# An 80-residue minibinder on a bacterial HPt domain

The binder covered a mostly helical face of its target, a bacterial HPt domain-containing protein. Nonpolar side chains filled the middle of this surface, and lysines and an arginine lay around its rim.

Target sequence: MKTFLCSNRDKLLAKINGQLAFLEVALKALKDADIGEKLVTHMHRGITAIRGTLRTAESPELEVFVCDLEDLLGLICAGELELSPKMVALLRFSTSALSQGVDALRHDESVEDAIKEARDAVFSLLLDHAVTVRR

Starting binder sequence: MKKLSRDQRVGRILVRFAPRLQEYAERYDVSLGKLARDLVRRVIRKADKKGADEDEEDEVSDEVGDEFYAELEAAEEAAA

The two are predicted to dock like this:
């Protein structure tokens, strides 16, 4: 079964790896508050593209996680969440977890194990924000 | 005066070029990460070689960007 996935799936996963590499470069560059807002906008567009590519890779666990990251970046772009050093660290942790999840998918290993810690952290943050705003 | 770190310089270049890089990567199905890294590396190398300051680096970015995209377009035409 693994050898049969080397054509289309390998191409999709390689495309996602290229998109993730862009996010990694952007996240490393996030030290200057003056450009942070503009750079996050481009990162949000990048995560949206990853989500689109993942739809054809048939990994619900990765897709849910990427959707949550897309929501998180969207809130930062909207000014509803602060791009703090703690937030940058979470985003870098999450990007690394996505890379590990893609590697897991490629090798028929547990995607859940690769992404669980980052996904739970992102989801908890989104939930906390939603509760605060609802008041 | 504050001296820009390499990471800060990278960020300025990415902000300048990300939309074009993203569009090009999608249009021609090439690695966005590779394009971004290649462009950034070329700008920084040329700016350092010229001893460019921050404002001159913006000018170098425009020059290198024009050359970068011209080379990419030529390579796509040759492959067709």
């Amino acid at each position: 079964m693994k050898t049969f996935l080397c054509s289309n799936r390998d191409k999709l996963l390689a495309k996602i790896n290229g998109q993730l590499a862009f996010l990694e470069v952007a996240l490393k560059a996030l030290k200057d508050a003056d450009i942070g807002e503009k750079l996050v906008t481009h990162m949000h567009r990048g995560i949206t593209a990853i989500r689109g590519t993942l739809r054809t890779a048939e990994s619900p666990e990765l897709e849910v996680f990427v959707c949550d990251l897309e929501d998180l970046l969207g809130l930062i772009c909207a000014g509803e969440l602060e791009l703090s050093p703690k937030m940058v660290a979470l985003l870098r942790f999450s990007t690394s977890a996505l890379s590990q999840g893609v590697d897991a998918l490629r090798h028929d290993e547990s995607v859940e194990d690769a992404i669980k810690e980052a996904r739970d952290a992102v989801f908890s943050l989104l939930l906390d924000h939603a509760v605060t705003v609802r008041r | 005066m504050k001296k820009l770190s390499r990471d800060q310089r990278v960020g300025r270049i990415l902000v300048r070029f990300a939309p074009r890089l993203q569009e090009y990567a999608e249009r021609y199905d090439v690695s966005l990460g590779k394009l971004a890294r290649d462009l950034v590396r070329r700008v920084i190398r040329k700016a350092d070689k010229k001893g460019a300051d921050e404002d001159e680096e913006d000018e170098v970015s425009d020059e290198v960007g024009d050359e970068f995209y011209a080379e990419l377009e030529a390579a796509e035409e040759a492959a067709a």

All structures and outcomes described here were predicted by computer, and none was checked by experiment. Each trial mutated the running best, which at first was the starting design.

## The first helix and the turn into the second

Trial 1 changed aspartate 7 to leucine and arginine 12 to methionine in the binder's first helix. Asp7 had rested against the target's Lys28 and Lys31, while Arg12 had grazed its Ile35. The resulting complex was predicted to be far weaker than the running best. The variant could not be placed reliably on the target. Losing an acid beside lysines may have hurt, but the two mutations were not separated.

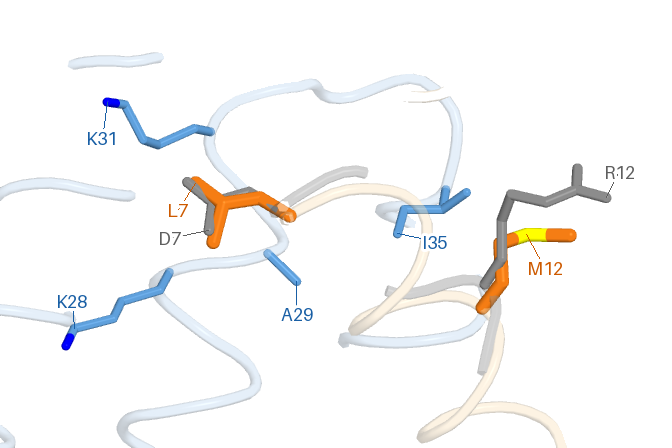
Aspartate 7 to leucine and arginine 12 to methionine near target Lys28, Lys31 and Ile35, with old side chains gray, new ones orange and target residues blue. These views use one predicted model apiece and draw its polar contacts as dashes; the description keeps to bonds found in a majority of the models.

Trial 2 combined valine 15 to isoleucine with glycine 33 to valine. Val15 had nestled against target Ile35, Lys38 and Leu39, and Gly33, in the second helix, had made a backbone-to-backbone hydrogen bond with target Gly18. Swapped into the running best, the pair severely impaired predicted binding. No dependable arrangement emerged. Glycines let helices approach closely, so added bulk at 33 was a plausible cause, though position 15 also grew.

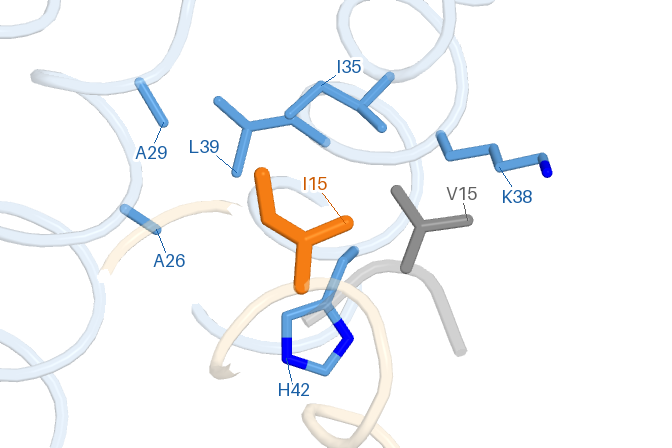
Valine 15 to isoleucine beside target Ile35, Lys38 and Leu39.

Trial 3 changed glycine 11 to phenylalanine and glycine 33 to methionine. Gly11 had lightly brushed target Ala29, Ile35 and Leu39, while Gly33 had bonded to the target's backbone. The modelled hold on the target became much looser. The binder's position was left uncertain. Either large side chain could have crowded a spot that previously held only a hydrogen.

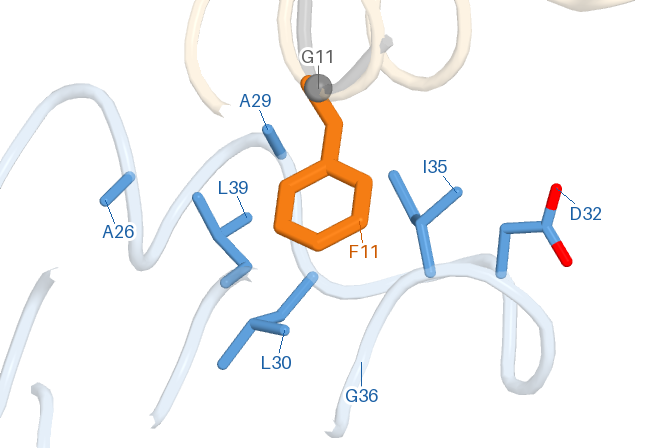
Glycine 11 to phenylalanine, overlaid on the earlier design's pose, with target Ala29, Ile35 and Leu39.

Trial 4 paired proline 19 to valine with glutamate 26 to aspartate, both in the first helix. Pro19 had leaned on target His42, and Glu26 had formed a salt bridge with target Lys15. The variant was predicted to engage the target far less strongly than the running best. Its docking was unresolved. The shorter acid may have fallen short of the lysine, or the proline's shape may have mattered.

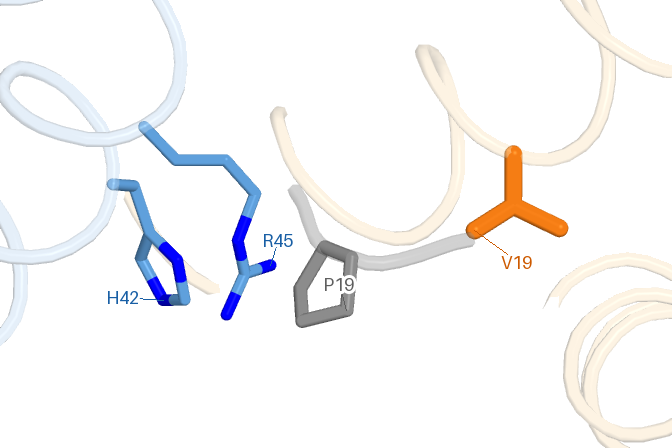
Proline 19 to valine, overlaid on the earlier design's pose, near target His42 and Arg45.

## The nonpolar centre and its borders

Trial 5 changed leucine 14 to tryptophan. This first-helix leucine had sat against target Val25, Ala26 and Leu39. The computed complex was much less tight than that of the running best. There was no trustworthy structure to inspect, so the most that could be inferred was that this particular sequence did not accommodate the larger ring.

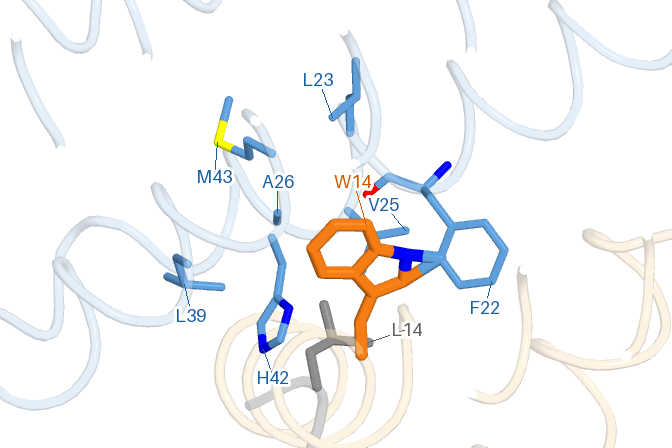
Leucine 14 to tryptophan among target Phe22, Val25, Ala26 and Leu39.

Trial 6 made two mutations, arginine 12 to phenylalanine and proline 19 to tyrosine. The old residues had skimmed target Ile35 and contacted target His42, respectively. Together they sharply reduced predicted binding. The model gave no firm placement. Both positions had already figured in unfavorable pairs, but neither had been changed alone, so the cause stayed open.

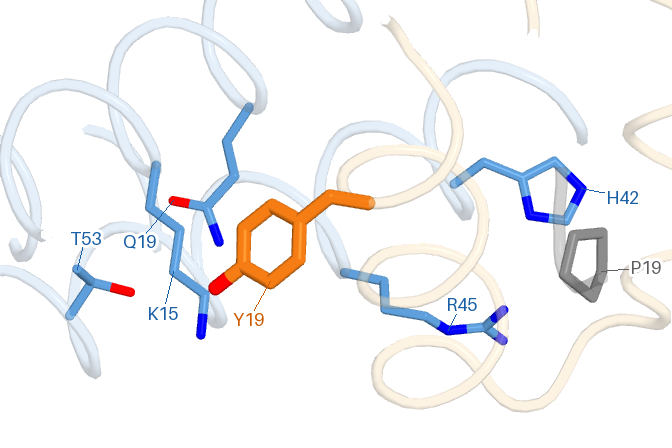
Proline 19 to tyrosine, overlaid on the earlier design's pose, near target His42 and Arg45.

Trial 7 changed leucine 14 to alanine, shortening the side chain that met target Val25, Ala26 and Leu39. The predicted hold was far looser. No clear binding geometry was found. A methyl group probably left this nonpolar patch underfilled, giving up the benefit of burying it away from water.

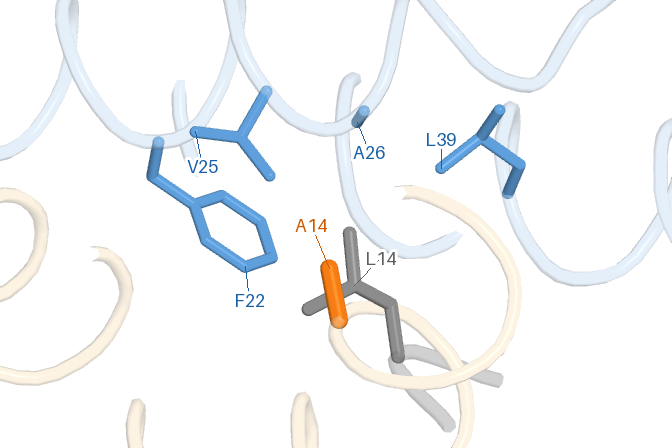
Leucine 14 to alanine facing target Phe22, Val25, Ala26 and Leu39.

Trial 8 changed valine 15 to methionine, at the binder's contact with target Ile35, Lys38 and Leu39. In the model, this variant engaged the target much less strongly than the running best. It could not be docked with confidence. Since methionine is also nonpolar, the site seemed to favor valine's compact shape, a reading consistent with the earlier isoleucine variant.

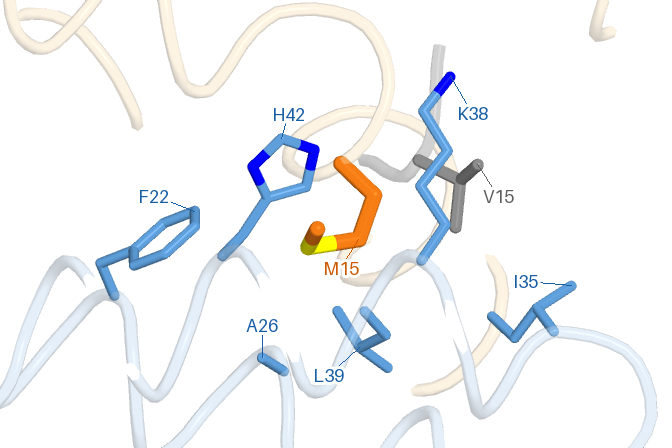
Valine 15 to methionine beside target Ile35, Lys38, Leu39 and His42.

## Around the target's Phe22

Trial 9 combined glutamate 26 to arginine with alanine 36 to glycine. Glu26 had paired with target Lys15, and Ala36, in the second helix, had just reached target Phe22. The complex was predicted to be far weaker than the running best. Its structure was uncertain. Arginine would have put like charges together, and glycine tends to destabilize helices, so either could have contributed.

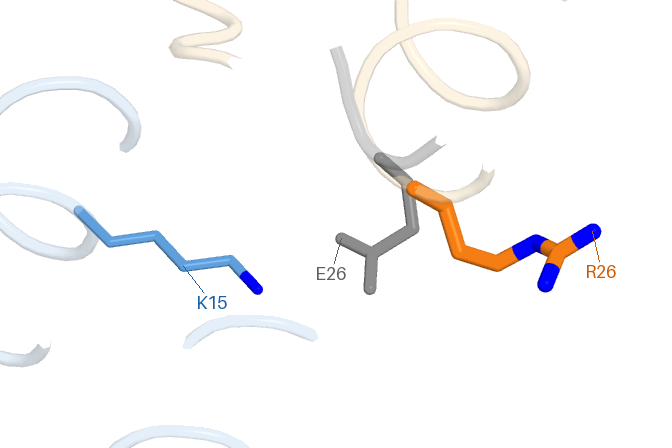
Glutamate 26 to arginine near target Lys15.

Trial 10 changed glutamine 22 to methionine in the first helix. The glutamine had hydrogen-bonded to the backbone of target His42 and to target Arg45, against which it also lay. The swap boosted predicted binding, and the variant became the running best. Met22 gave up those hydrogen bonds but pressed against target Phe22, His42 and Arg45. Covering the aromatic ring was probably worth more than polar bonds for which water could compete.

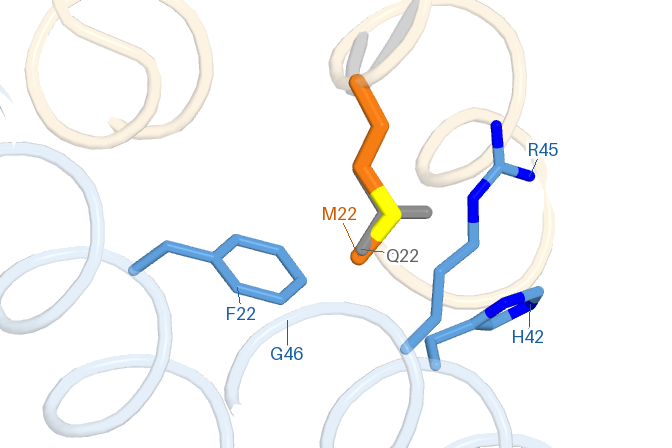
Glutamine 22 to methionine among target Phe22, His42 and Arg45.

Trial 11 changed glycine 33 to isoleucine, at the backbone hydrogen bond with target Gly18. The computed hold became much looser, so Gly33 stayed. Ile33 touched target Ala21 and Phe22, and binder Ala36 settled against Phe22, but the backbone bond vanished. Binder Val10 also lost target Ala29, and binder Ala18 lost Phe22. The side chain probably wedged the helices apart, which would fit the valine and methionine variants too.

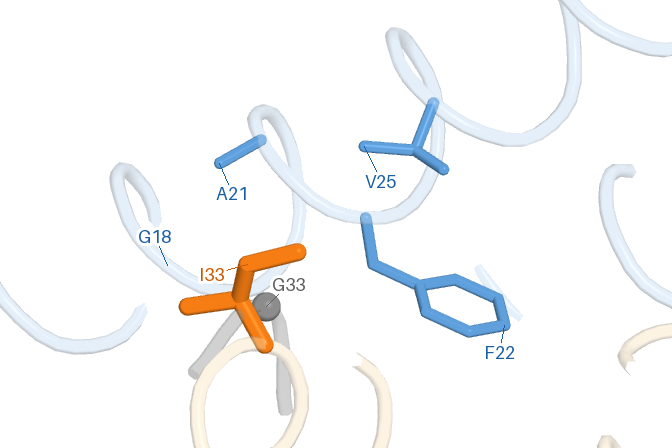
Glycine 33 to isoleucine beside target Gly18, Ala21 and Phe22.

Trial 12 combined leucine 14 to tryptophan with serine 31 to aspartate. Leu14 had contacted target Val25, Ala26 and Leu39, while Ser31, in the loop before the second helix, had grazed target Gly18. The variant was predicted to engage the target more strongly, and both mutations joined Met22 in the running best.

Trp14 kept the leucine's contacts, extended to target Phe22, His42 and Met43, and hydrogen-bonded to the backbone of Phe22. Asp31 still only brushed Gly18. Binder Gln8, Leu21 and Leu32 gained contacts with target Asp32, Phe22 and Gln19, respectively, while binder Val10 left Ala29 and Met22 left His42. Fuller coverage of the nonpolar patch was a likely benefit. Yet the same tryptophan had fared badly in trial 5, so it apparently needed Met22, Asp31 or both.

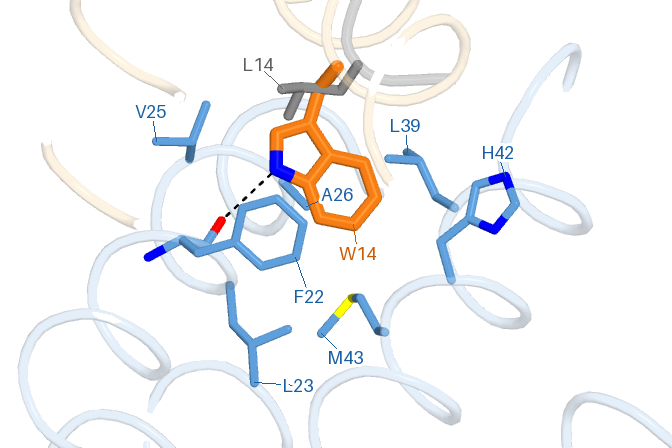
Leucine 14 to tryptophan among target Phe22, Val25, Ala26, Leu39, His42 and Met43.

## The edge at Arg45

Trial 13 changed glutamate 23 to aspartate, at a first-helix position with no lasting target contact. The predicted complex was about as tight as the running best, and the mutation was not kept. Asp23 formed a salt bridge with target Arg45. Binder Glu26 switched from target Lys15 to Arg45, and binder Asp29 took over Lys15. Binder Met22 regained His42, while Leu32 lost Gln19. Exposed charges seemed to trade partners with little net benefit.

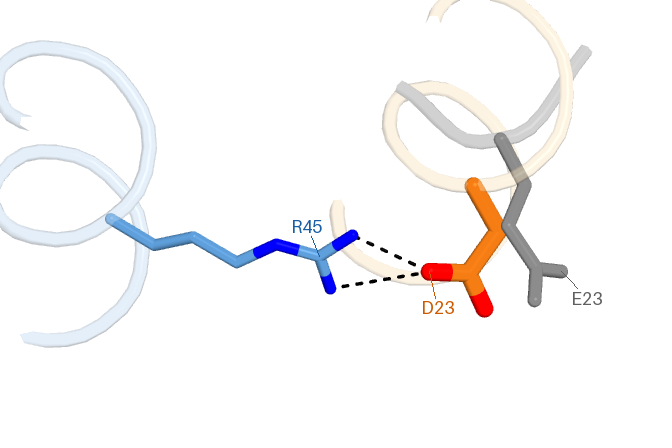
Glutamate 23 to aspartate near target Arg45.

Trial 14 changed proline 19 to glutamine and leucine 21 to alanine. These first-helix residues had lain against target His42 and Phe22, respectively. The pair greatly impaired modelled binding and was discarded. Gln19 left His42 to contact and hydrogen-bond with Arg45. Ala21 still reached Phe22, but binder Ala18 no longer did. Thinner coverage of the two rings may have outweighed the new bond, although neither mutation was isolated.

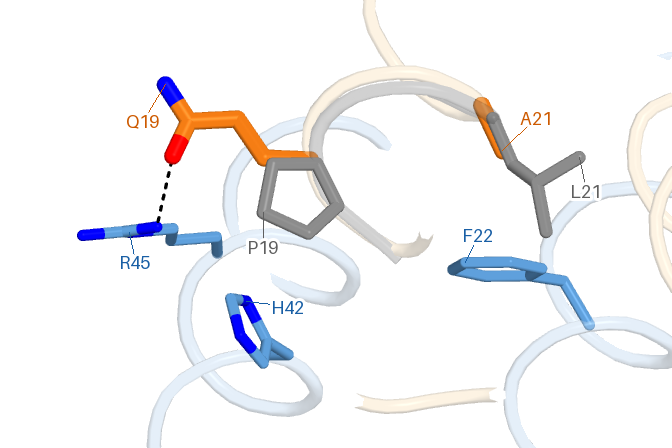
Proline 19 to glutamine and leucine 21 to alanine, with target Phe22, His42 and Arg45.

## The start of the first helix and the supporting scaffold

Trial 15 changed valine 10 to glutamate. In the running best, this valine had only skimmed target Val25. The predicted hold was far looser. No reliable complex was obtained. A charge beside a nonpolar patch may have been costly in this sequence, but so light an original contact hardly explained the size of the loss.

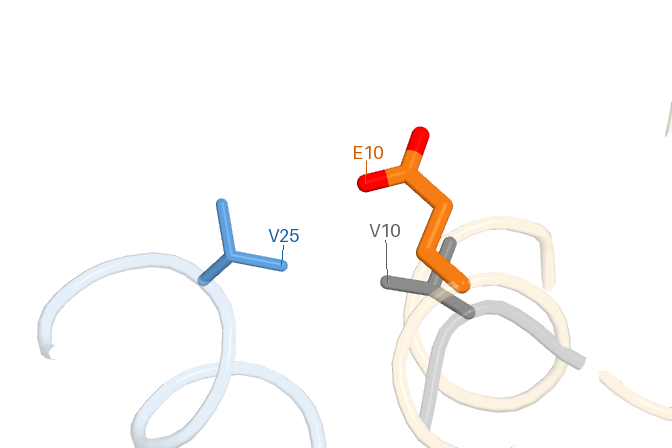
Valine 10 to glutamate near target Val25.

Trial 16 changed glutamine 8 to histidine, where the first helix met target Asp32. The variant was computed to engage the target much less strongly than the running best. His8 kept the contact with Asp32 and added a hydrogen bond to it, so the contacts did not account for the decline.

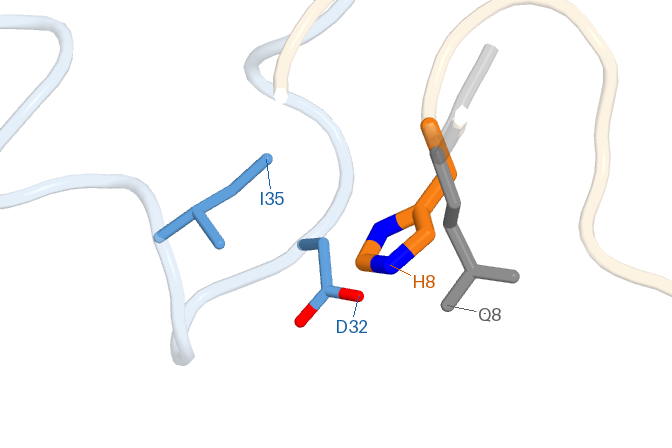
Glutamine 8 to histidine beside target Asp32 and Ile35.

Trial 17 changed tyrosine 69 to phenylalanine in the third helix, where the tyrosine had made no persistent contact with the target. The complex was predicted to be tighter, and the variant became the running best. Phe69 also stayed clear of the target, and binder Gln8 lost its contact with Asp32. Nothing at the interface explained the gain. Removing the hydroxyl may have improved the binder's own packing.

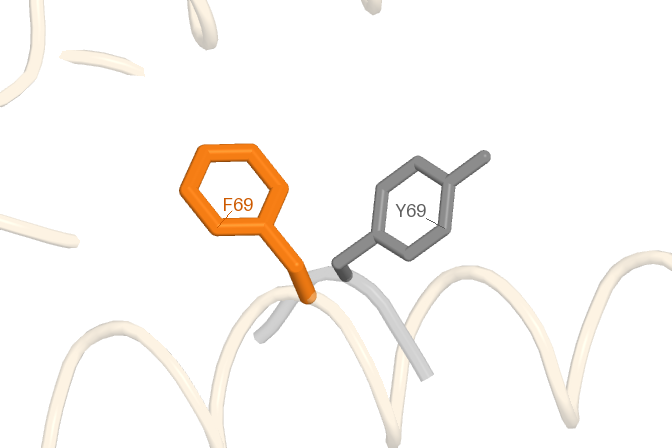
Tyrosine 69 to phenylalanine, with no target residue near enough to draw.

Trial 18 combined valine 10 to glutamate with alanine 52 to valine. Val10 now rested against target Val25, while Ala52 lay in a loop without regular target contact. The swap left predicted binding about the same, and neither mutation was kept. Glu10 only grazed Val25, and Val52 made no steady contact. The heavy penalty of trial 15 did not recur, suggesting that Phe69, Val52 or both made the glutamate tolerable.

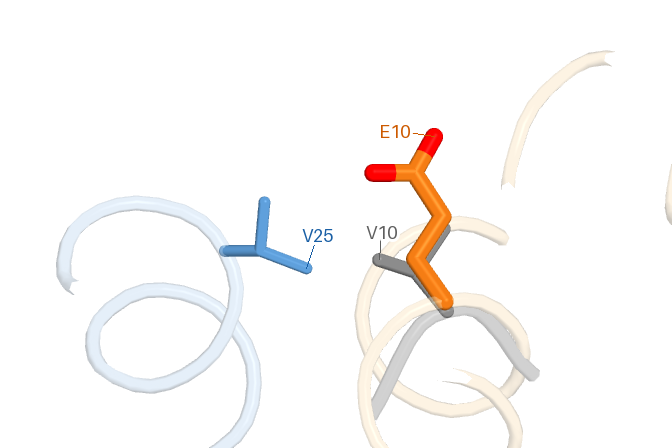
Valine 10 to glutamate beside target Val25.

## The interface as a whole

The best design came from trial 17 and carried leucine 14 to tryptophan, glutamine 22 to methionine, serine 31 to aspartate and tyrosine 69 to phenylalanine. It was predicted to bind far better than the starting design, with a confidently modelled interface.

Final binder sequence: MKKLSRDQRVGRIWVRFAPRLMEYAERYDVDLGKLARDLVRRVIRKADKKGADEDEEDEVSDEVGDEFFAELEAAEEAAA

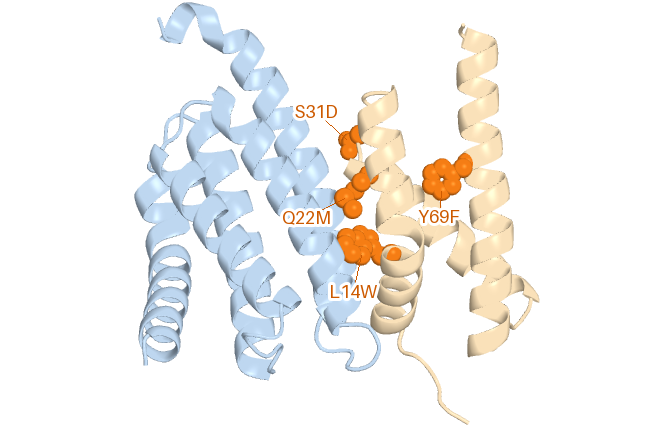
The whole final complex, with the target pale blue, the binder pale orange and side chains that differ from the start as orange spheres.

The predictions favored nonpolar coverage of the target's Phe22, supplied by binder Trp14, Ala18, Leu21, Met22, Leu32 and Ala36. Position 14 needed a substantial hydrophobic side chain to span target Val25, Ala26 and Leu39, with tryptophan favored only alongside Met22 and Asp31. Position 22 did better with methionine than with glutamine, and Phe69 helped from outside the interface.

Close approaches favored small residues, with binder Val15 against target Ile35, Lys38 and Leu39, and binder Gly33 against the backbone of target Gly18. The best design also kept Pro19 on target His42 and the acids Asp7 and Glu26 near target Lys28 and Lys15, although these were only tested in paired mutations. The predictions argued against bulk at 15 or 33, alanine at 14 and histidine at 8, and for caution with a charge at 10. Extra hydrogen bonds or salt bridges at the rim did not by themselves improve predicted binding.